# Side-chain replacements in a minibinder against A8XHQ1

The target was the protein with UniProt accession A8XHQ1, possibly a single domain of it.

Target sequence: MVQIWQMEPYPCGDPRLPHHLFPPKKITPDELSKRTGTLYWKLDTLDQVALAKRLTTLKLEHNFKKEDIFTLDAETTANFDDKIEELFEESSVPFEQARMIIEGSAYYDVEDKNGQWVRIFCEYGDLILIPSNTCFRFTTTPKNFVKMRRFYKEEEGN

Starting binder sequence: SKTYRIEIRIEFDSPLEALEKAELFLIELAEIAREHGLTIRVEIRETEDGKIEIRFEIEGVSEEVAREIAELIREYFPDAEVEIRKE

The two are predicted to dock like this:
């Protein structure tokens, strides 16, 4: 089960820490979708034919024309500290985007209509789709490592 | 050490089967990227005559990985235009 939680309202310190409430408030993918429009899937990476069909359908349904493979790794990424700080800045774009984790882990935070933040703990095989005009931000976990496929209509993003 | 840039350009008449085949290729490239520190970018566009063009740009590729990718290209897209340049 993917881990999704309500963030504390005024998180302090390292963004890569969990920043959940006490007690933690877990959120289902259905609640995530209803609050933020963000969609989640766990993809079967062991069945390559099924995976290919699923991702092809995603690209056609959402008109994704560009993609890349993005790596963020404290051991190898030049200017990692600056880059992680930049990527955690709140961002909103007028198009939808998708992210699929292929190695490591990351947090994607999304803001709902009431200004509350939800944190998605993304790991291997997780795919999220962030709708247009949704405020989001990105960081790693304390492991400081993620590789992911990023899907776009026009521009590459965070 | 020396690295290479690979550019691949493929055109298709039939979009669904072509896109699924290209996605299978991308899944295998992603596995190679997990093992090596290469960068991959992909663009899909419609040409003037209504075909689908897919462009792949692969950077940071060692000679060994470039051979592995070249073999994969021949398996998936024997008619692809392939350009390999030393960086």
């Amino acid at each position: 089960m993917v881990q999704i939680w309500q963030m504390e309202p005024y998180p302090c310190g390292d963004p890569r820490l969990p920043h959940h409430l006490f007690p933690p408030k877990k959120i289902t993918p259905d609640e995530l979708s209803k609050r933020t429009g963000t969609l989640y899937w766990k993809l079967d990476t062991l069945d390559q034919v099924a995976l290919a069909k699923r991702l092809t359908t995603l690209k056609l349904e959402h008109n994704f024309k560009k993609e890349d493979i993005f790596t963020l790794d404290a051991e190898t990424t030049a200017n990692f500290d600056d880059k992680i700080e930049e990527l955690f800045e709140e961002s909103s774009v007028p198009f939808e985007q998708a992210r699929m984790i292929i190695e490591g882990s990351a947090y994607y935070d999304v803001e709902d209509k009431n200004g509350q933040w939800v944190r998605i703990f993304c790991e291997y095989g997780d795919l999220i789709l962030i709708p247009s005009n949704t405020c989001f931000r990105f960081t790693t976990t304390p492991k400081n490592f993620v590789k992911m496929r990023r899907f776009y209509k026009e521009e590459e993003g965070n | 050490s020396k690295t290479y840039r690979i550019e691949i350009r493929i055109e298709f008449d039939s979009p669904l089967e072509a896109l699924e085949k290209a996605e299978l290729f991308l899944i295998e490239l992603a596995e190679i990227a997990r093992e090596h520190g290469l960068t991959i970018r992909v663009e899909i566009r419609e040409t003037e005559d209504g075909k689908i063009e897919i462009r792949f740009e692969i950077e940071g590729v060692s000679e060994e990985v470039a051979r592995e990718i070249a073999e994969l290209i021949r398996e998936y897209f024997p008619d692809a235009e392939v350009e390999i340049r030393k960086e």

Every structure and outcome described here was computed, and none was measured.

## The first helix and the target's Q48 to L60 face

The first design replaced E with K at binder position 28, in the first helix, and L with R at position 72, in the second. It was predicted to bind far worse than the start. E28 had only grazed the target's Q48, whereas K28 hydrogen-bonded to it, as did the binder's E31. Meanwhile the binder's A33 came away from the target's I69, and its R34 lost a backbone hydrogen bond to the target's K147. Position 72 had no lasting target contact, so any harm from putting a charge there was presumably indirect.

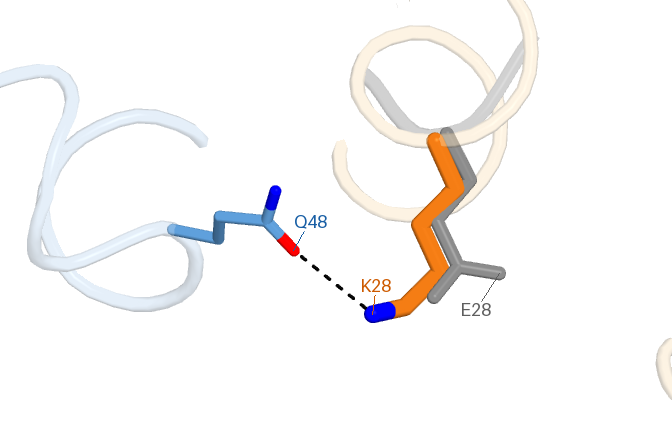
E to K at binder position 28 beside the target's Q48, with the old side chain gray, the new one orange and the target residue blue. Throughout, dashed lines are the polar contacts of just the one model drawn; some don't hold up in repeat predictions, and the text doesn't count them.

L to F at position 19, in the first helix, came next, with E to K at position 28. Predicted affinity decreased. L19 had rested against the target's L60, and the larger ring reached its K59 as well. The bonds to the target's Q48 appeared again, but the binder's E20 left the target's T56, and the R34 backbone bond was lost. The ring may have shifted this end of the helix, though its effect was not isolated.

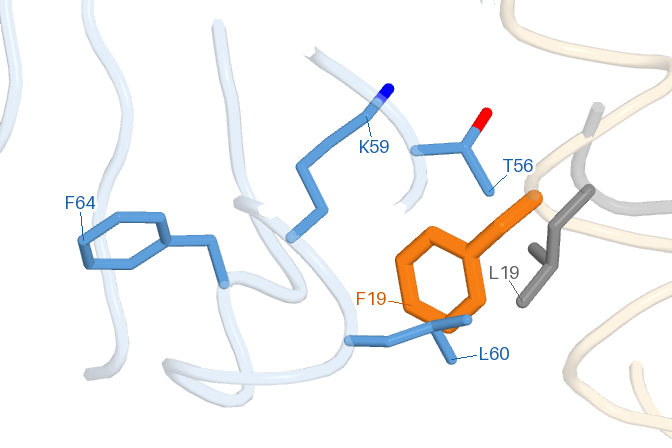
L to F at binder position 19, with the target's T56, K59, L60 and F64.

Pairing E to K at position 28 with E to D at position 87, the binder's C-terminus, probably decreased predicted affinity. Neither acid at 87 engaged the target. The binder again gained hydrogen bonds to the target's Q48 while giving up the one between its R34 backbone and the target's K147.

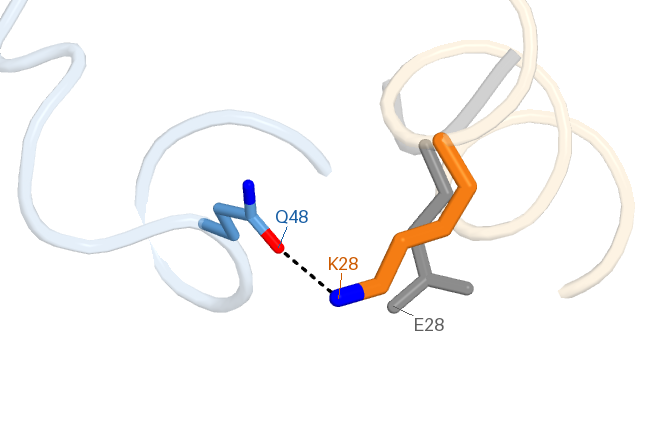
E to K at binder position 28, shown with the target's Q48.

L to F at position 26, in the first helix, together with E to K at position 28, was predicted to be harmless, though no improvement. L26 had just brushed the target's K59, E67 and R149, while F26 lay against its E67, I69 and R149. The Q48 bonds formed too. These gains may have been offset, since the binder's A33 and R34 lost their backbone bonds to the target's K147, and A33 also left I69.

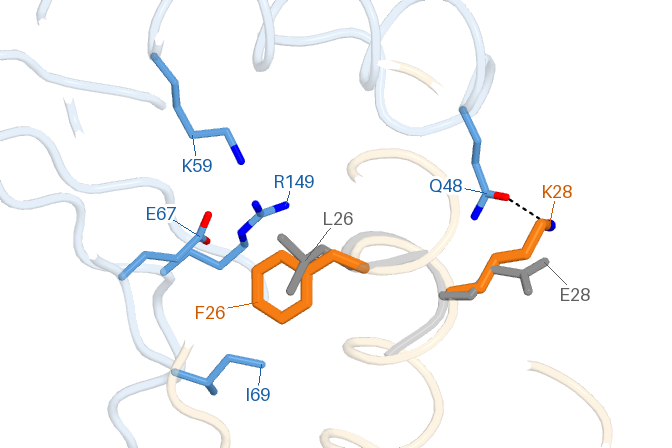
L to F at binder position 26 and E to K at position 28, among the target's Q48, K59, E67, I69 and R149.

With K to A at position 21, also in the first helix, and E to K at position 28, the design was predicted to bind worse than the start. Position 21 had no persistent contact in either form, and here K28 had none either. The binder's L19 picked up the target's T56, but its A33 lost the target's I69, and the R34 backbone bond was again missing.

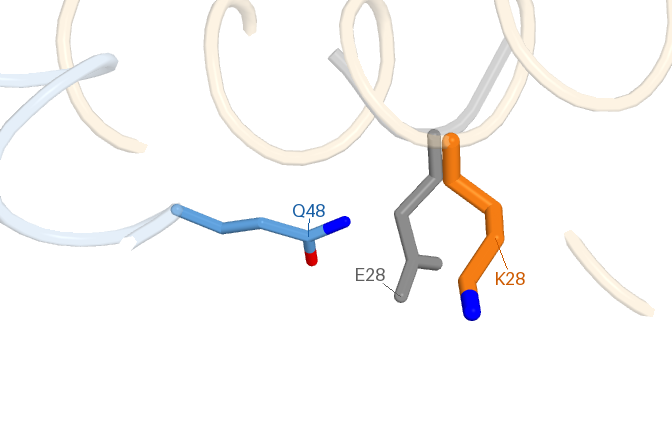
E to K at binder position 28, with the target's Q48 drawn.

## The first helix and the loop beyond it

E to K at position 28 was then combined with L to Y at position 38, in the loop after the first helix. Predicted affinity increased slightly, and both replacements entered the running best. The binder's K28 and E31 hydrogen-bonded to the target's Q48, and its A33 lost the target's I69, but this time the R34 backbone bond survived. Neither L38 nor Y38 held on to the target, so any contribution from the loop was probably indirect.

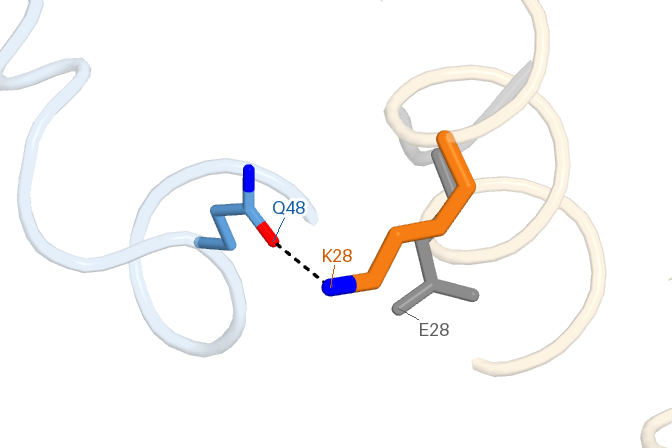
The target's Q48 and the replacement of E with K at binder position 28.

A to M at position 33, late in the first helix, with Y back to L at position 38, was predicted to be very harmful. A33 had hydrogen-bonded through its backbone to the target's K147. The new binder could not be placed reliably, leaving no contacts to interpret. Methionine may be too long for a spot where the backbone approaches the target closely, but the loop changed as well.

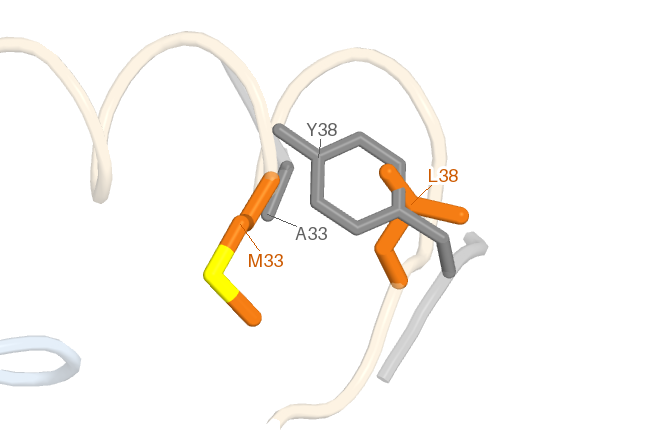
A to M at binder position 33 and Y to L at position 38, with the old binder laid onto the new pose.

I to F at position 27, in the first helix, again with Y to L at position 38, greatly decreased predicted affinity. I27 had nestled among the target's Q48, L51 and A52, and F27 kept only Q48. The binder's K28 and E31 lost their bonds to Q48, and its A33 lost the bond to the target's K147, although its L19 gained the target's T56 and L60. The site seemed to suit a branched aliphatic side chain better than a broad ring.

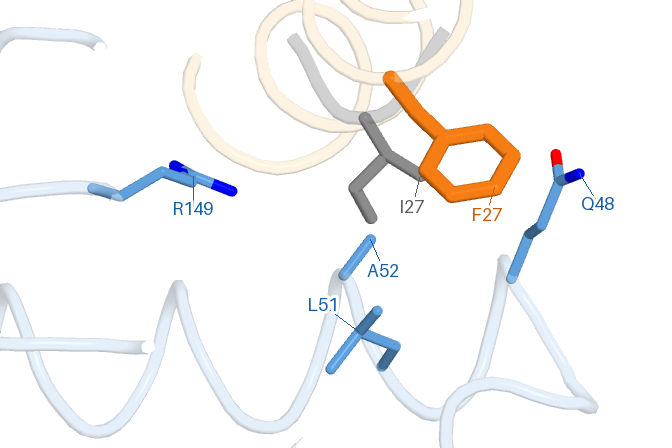
I to F at binder position 27, with the target's Q48, L51, A52 and R149.

L to M at position 26 and E to K at position 35, both in the first helix, were together predicted to be slightly helpful, and both were carried forward. Where leucine had hardly reached the target, flexible M26 settled against its E67 and I69. E35 had skimmed the target's K147, while K35 made no lasting contact. The binder's L19 also gained contact with the target's L60. Better packing at 26 was a plausible cause, but neither replacement was tested alone.

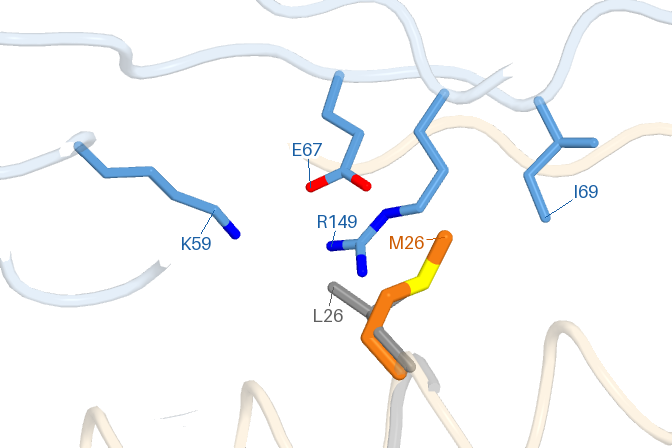
L to M at binder position 26, with the target's K59, E67, I69 and R149.

## The loop and the paired strands

Y to L at position 38 with I to F at position 40, in the second strand, was predicted to bind worse than the running best. Like isoleucine, F40 paired its backbone with the target's I69 and leaned against that residue. L38 brushed I69 too, which Y38 had not done, but the binder's M26 lost its hold there, suggesting crowding. The binder's E43 also came near the target's E155, a like charge.

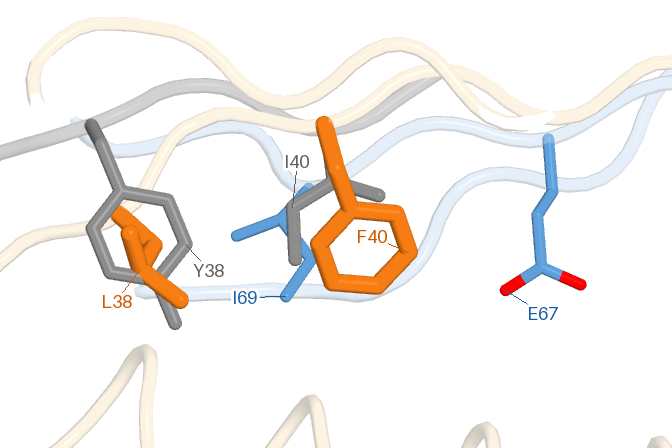
I to F at binder position 40 and Y to L at position 38, with the target's E67 and I69.

R to Y at position 41, in the same strand, sharply decreased predicted affinity by itself. R41 had only skimmed the target's E67 and D68, whereas Y41 pressed against D68. The binder's K35 gained a salt bridge to the target's E103, and its H36 a backbone bond to the target's K147. However, the target's I69 lost both its contact with the binder's M26 and its backbone pairing with the binder's I40. The new contacts apparently could not compensate for fraying the shared sheet.

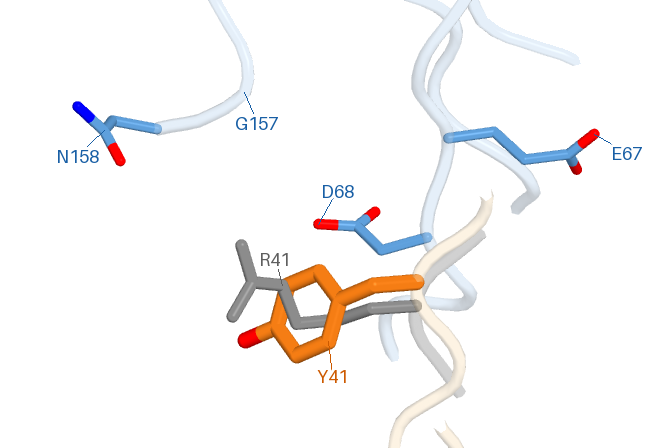
R to Y at binder position 41, with the target's E67, D68, G157 and N158.

Y to V at position 38, alone, increased predicted affinity, and this design became the running best. Neither side chain engaged the target steadily, so the contacts did not explain the gain. A small, beta-branched residue might help the loop position the helix and strand on either side.

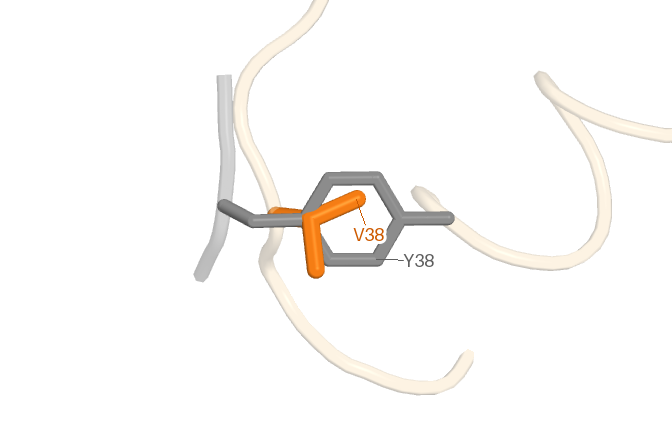
Y to V at binder position 38, with no target residue near enough to draw.

## The middle of the helical interface and the scaffold behind it

E to W at position 23 and I to K at position 27, both in the first helix, were predicted to be very harmful. E23 had lain against the target's A52 and L55 and formed salt bridges with its K59 and R149, despite the target's E67 nearby. I27 had sat against the target's Q48, L51 and A52. No trustworthy arrangement emerged for the new complex. Removing the acid and putting a charge into a largely nonpolar site could each have contributed.

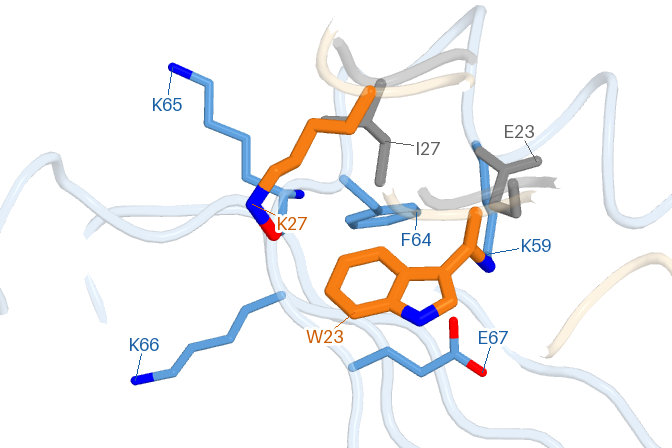
E to W at binder position 23 and I to K at position 27, with the old binder laid onto the new pose and the target's K59 and F64 to E67 drawn.

Y to W at position 4, in the first strand, left predicted affinity about the same, and the running best stood. Neither ring had a lasting contact with the target. The binder's E43 drew close to the target's E155 without evident cost.

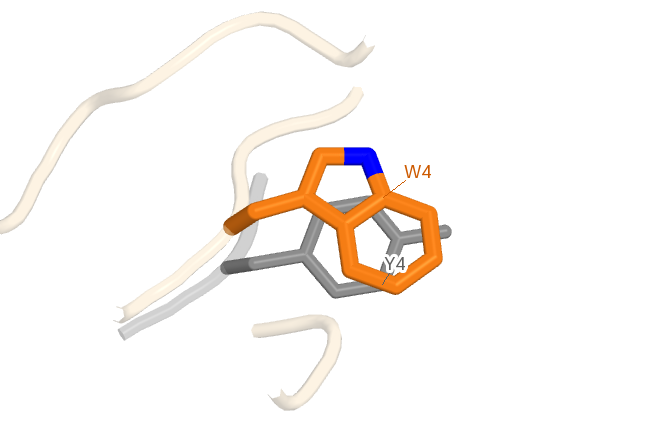
Y to W at binder position 4, with no target residue close enough to show.

I to Y at position 54, in the third strand, and Y to F at position 76, in the second helix, were predicted to be harmless but no better, and were not kept. Neither position engaged the target before or after. The binder's E43 gained a salt bridge to the target's K66 while its E31 lost the bond to the target's Q48, perhaps an even trade.

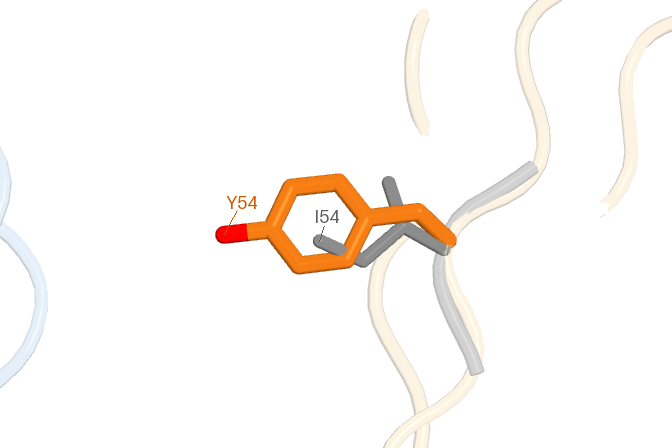
I to Y at binder position 54, with no target residue within drawing range.

## The whole interface

The best design overall carried L to M at position 26, E to K at position 28, E to K at position 35 and L to V at position 38. It was predicted to bind far better than the start, with a confidently modelled interface.

Final binder sequence: SKTYRIEIRIEFDSPLEALEKAELFMIKLAEIARKHGVTIRVEIRETEDGKIEIRFEIEGVSEEVAREIAELIREYFPDAEVEIRKE

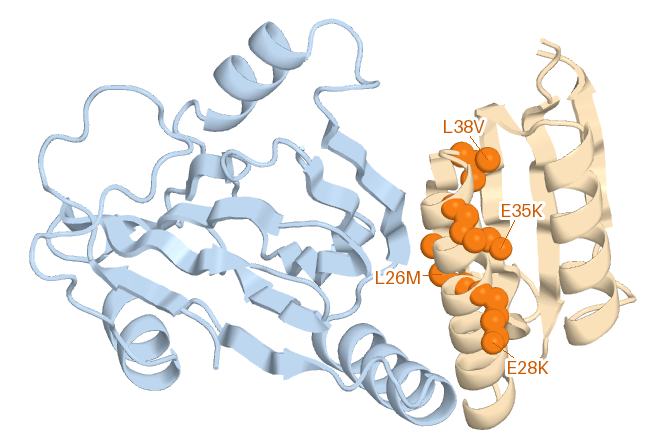
The final complex, with the target pale blue, the binder pale orange and the side chains that differ from the start as orange spheres.

The predictions favored a binder that gripped this target with a strand and a helix. In the strand, the binder's I40, V42 and I44 paired backbone to backbone with the target's I69, E67 and K65. In the helix, the binder's aliphatic L19, L24 and I27 covered the target's L60, A52, L51 and Q48, while flexible M26 reached the target's E67 and I69. An acid at binder position 23 met the target's K59 and R149, and polar side chains at 28 and 31 bonded to its Q48, though those bonds also appeared in poorer designs. The best design kept a small alanine at 33, and valine at 38 gave the only gain traced to a single replacement, despite making no steady contact.

The predictions argued most directly against tyrosine at binder position 41, which added contacts but shortened the strand pairing. They also disfavored designs with aromatic rings at 19, 23, 27 or 40, lysine at 27, methionine at 33, alanine at 21 or arginine at 72, although each came with a second replacement. Overall, they favored keeping the paired strand intact and the helical face closely fitted over adding bulk.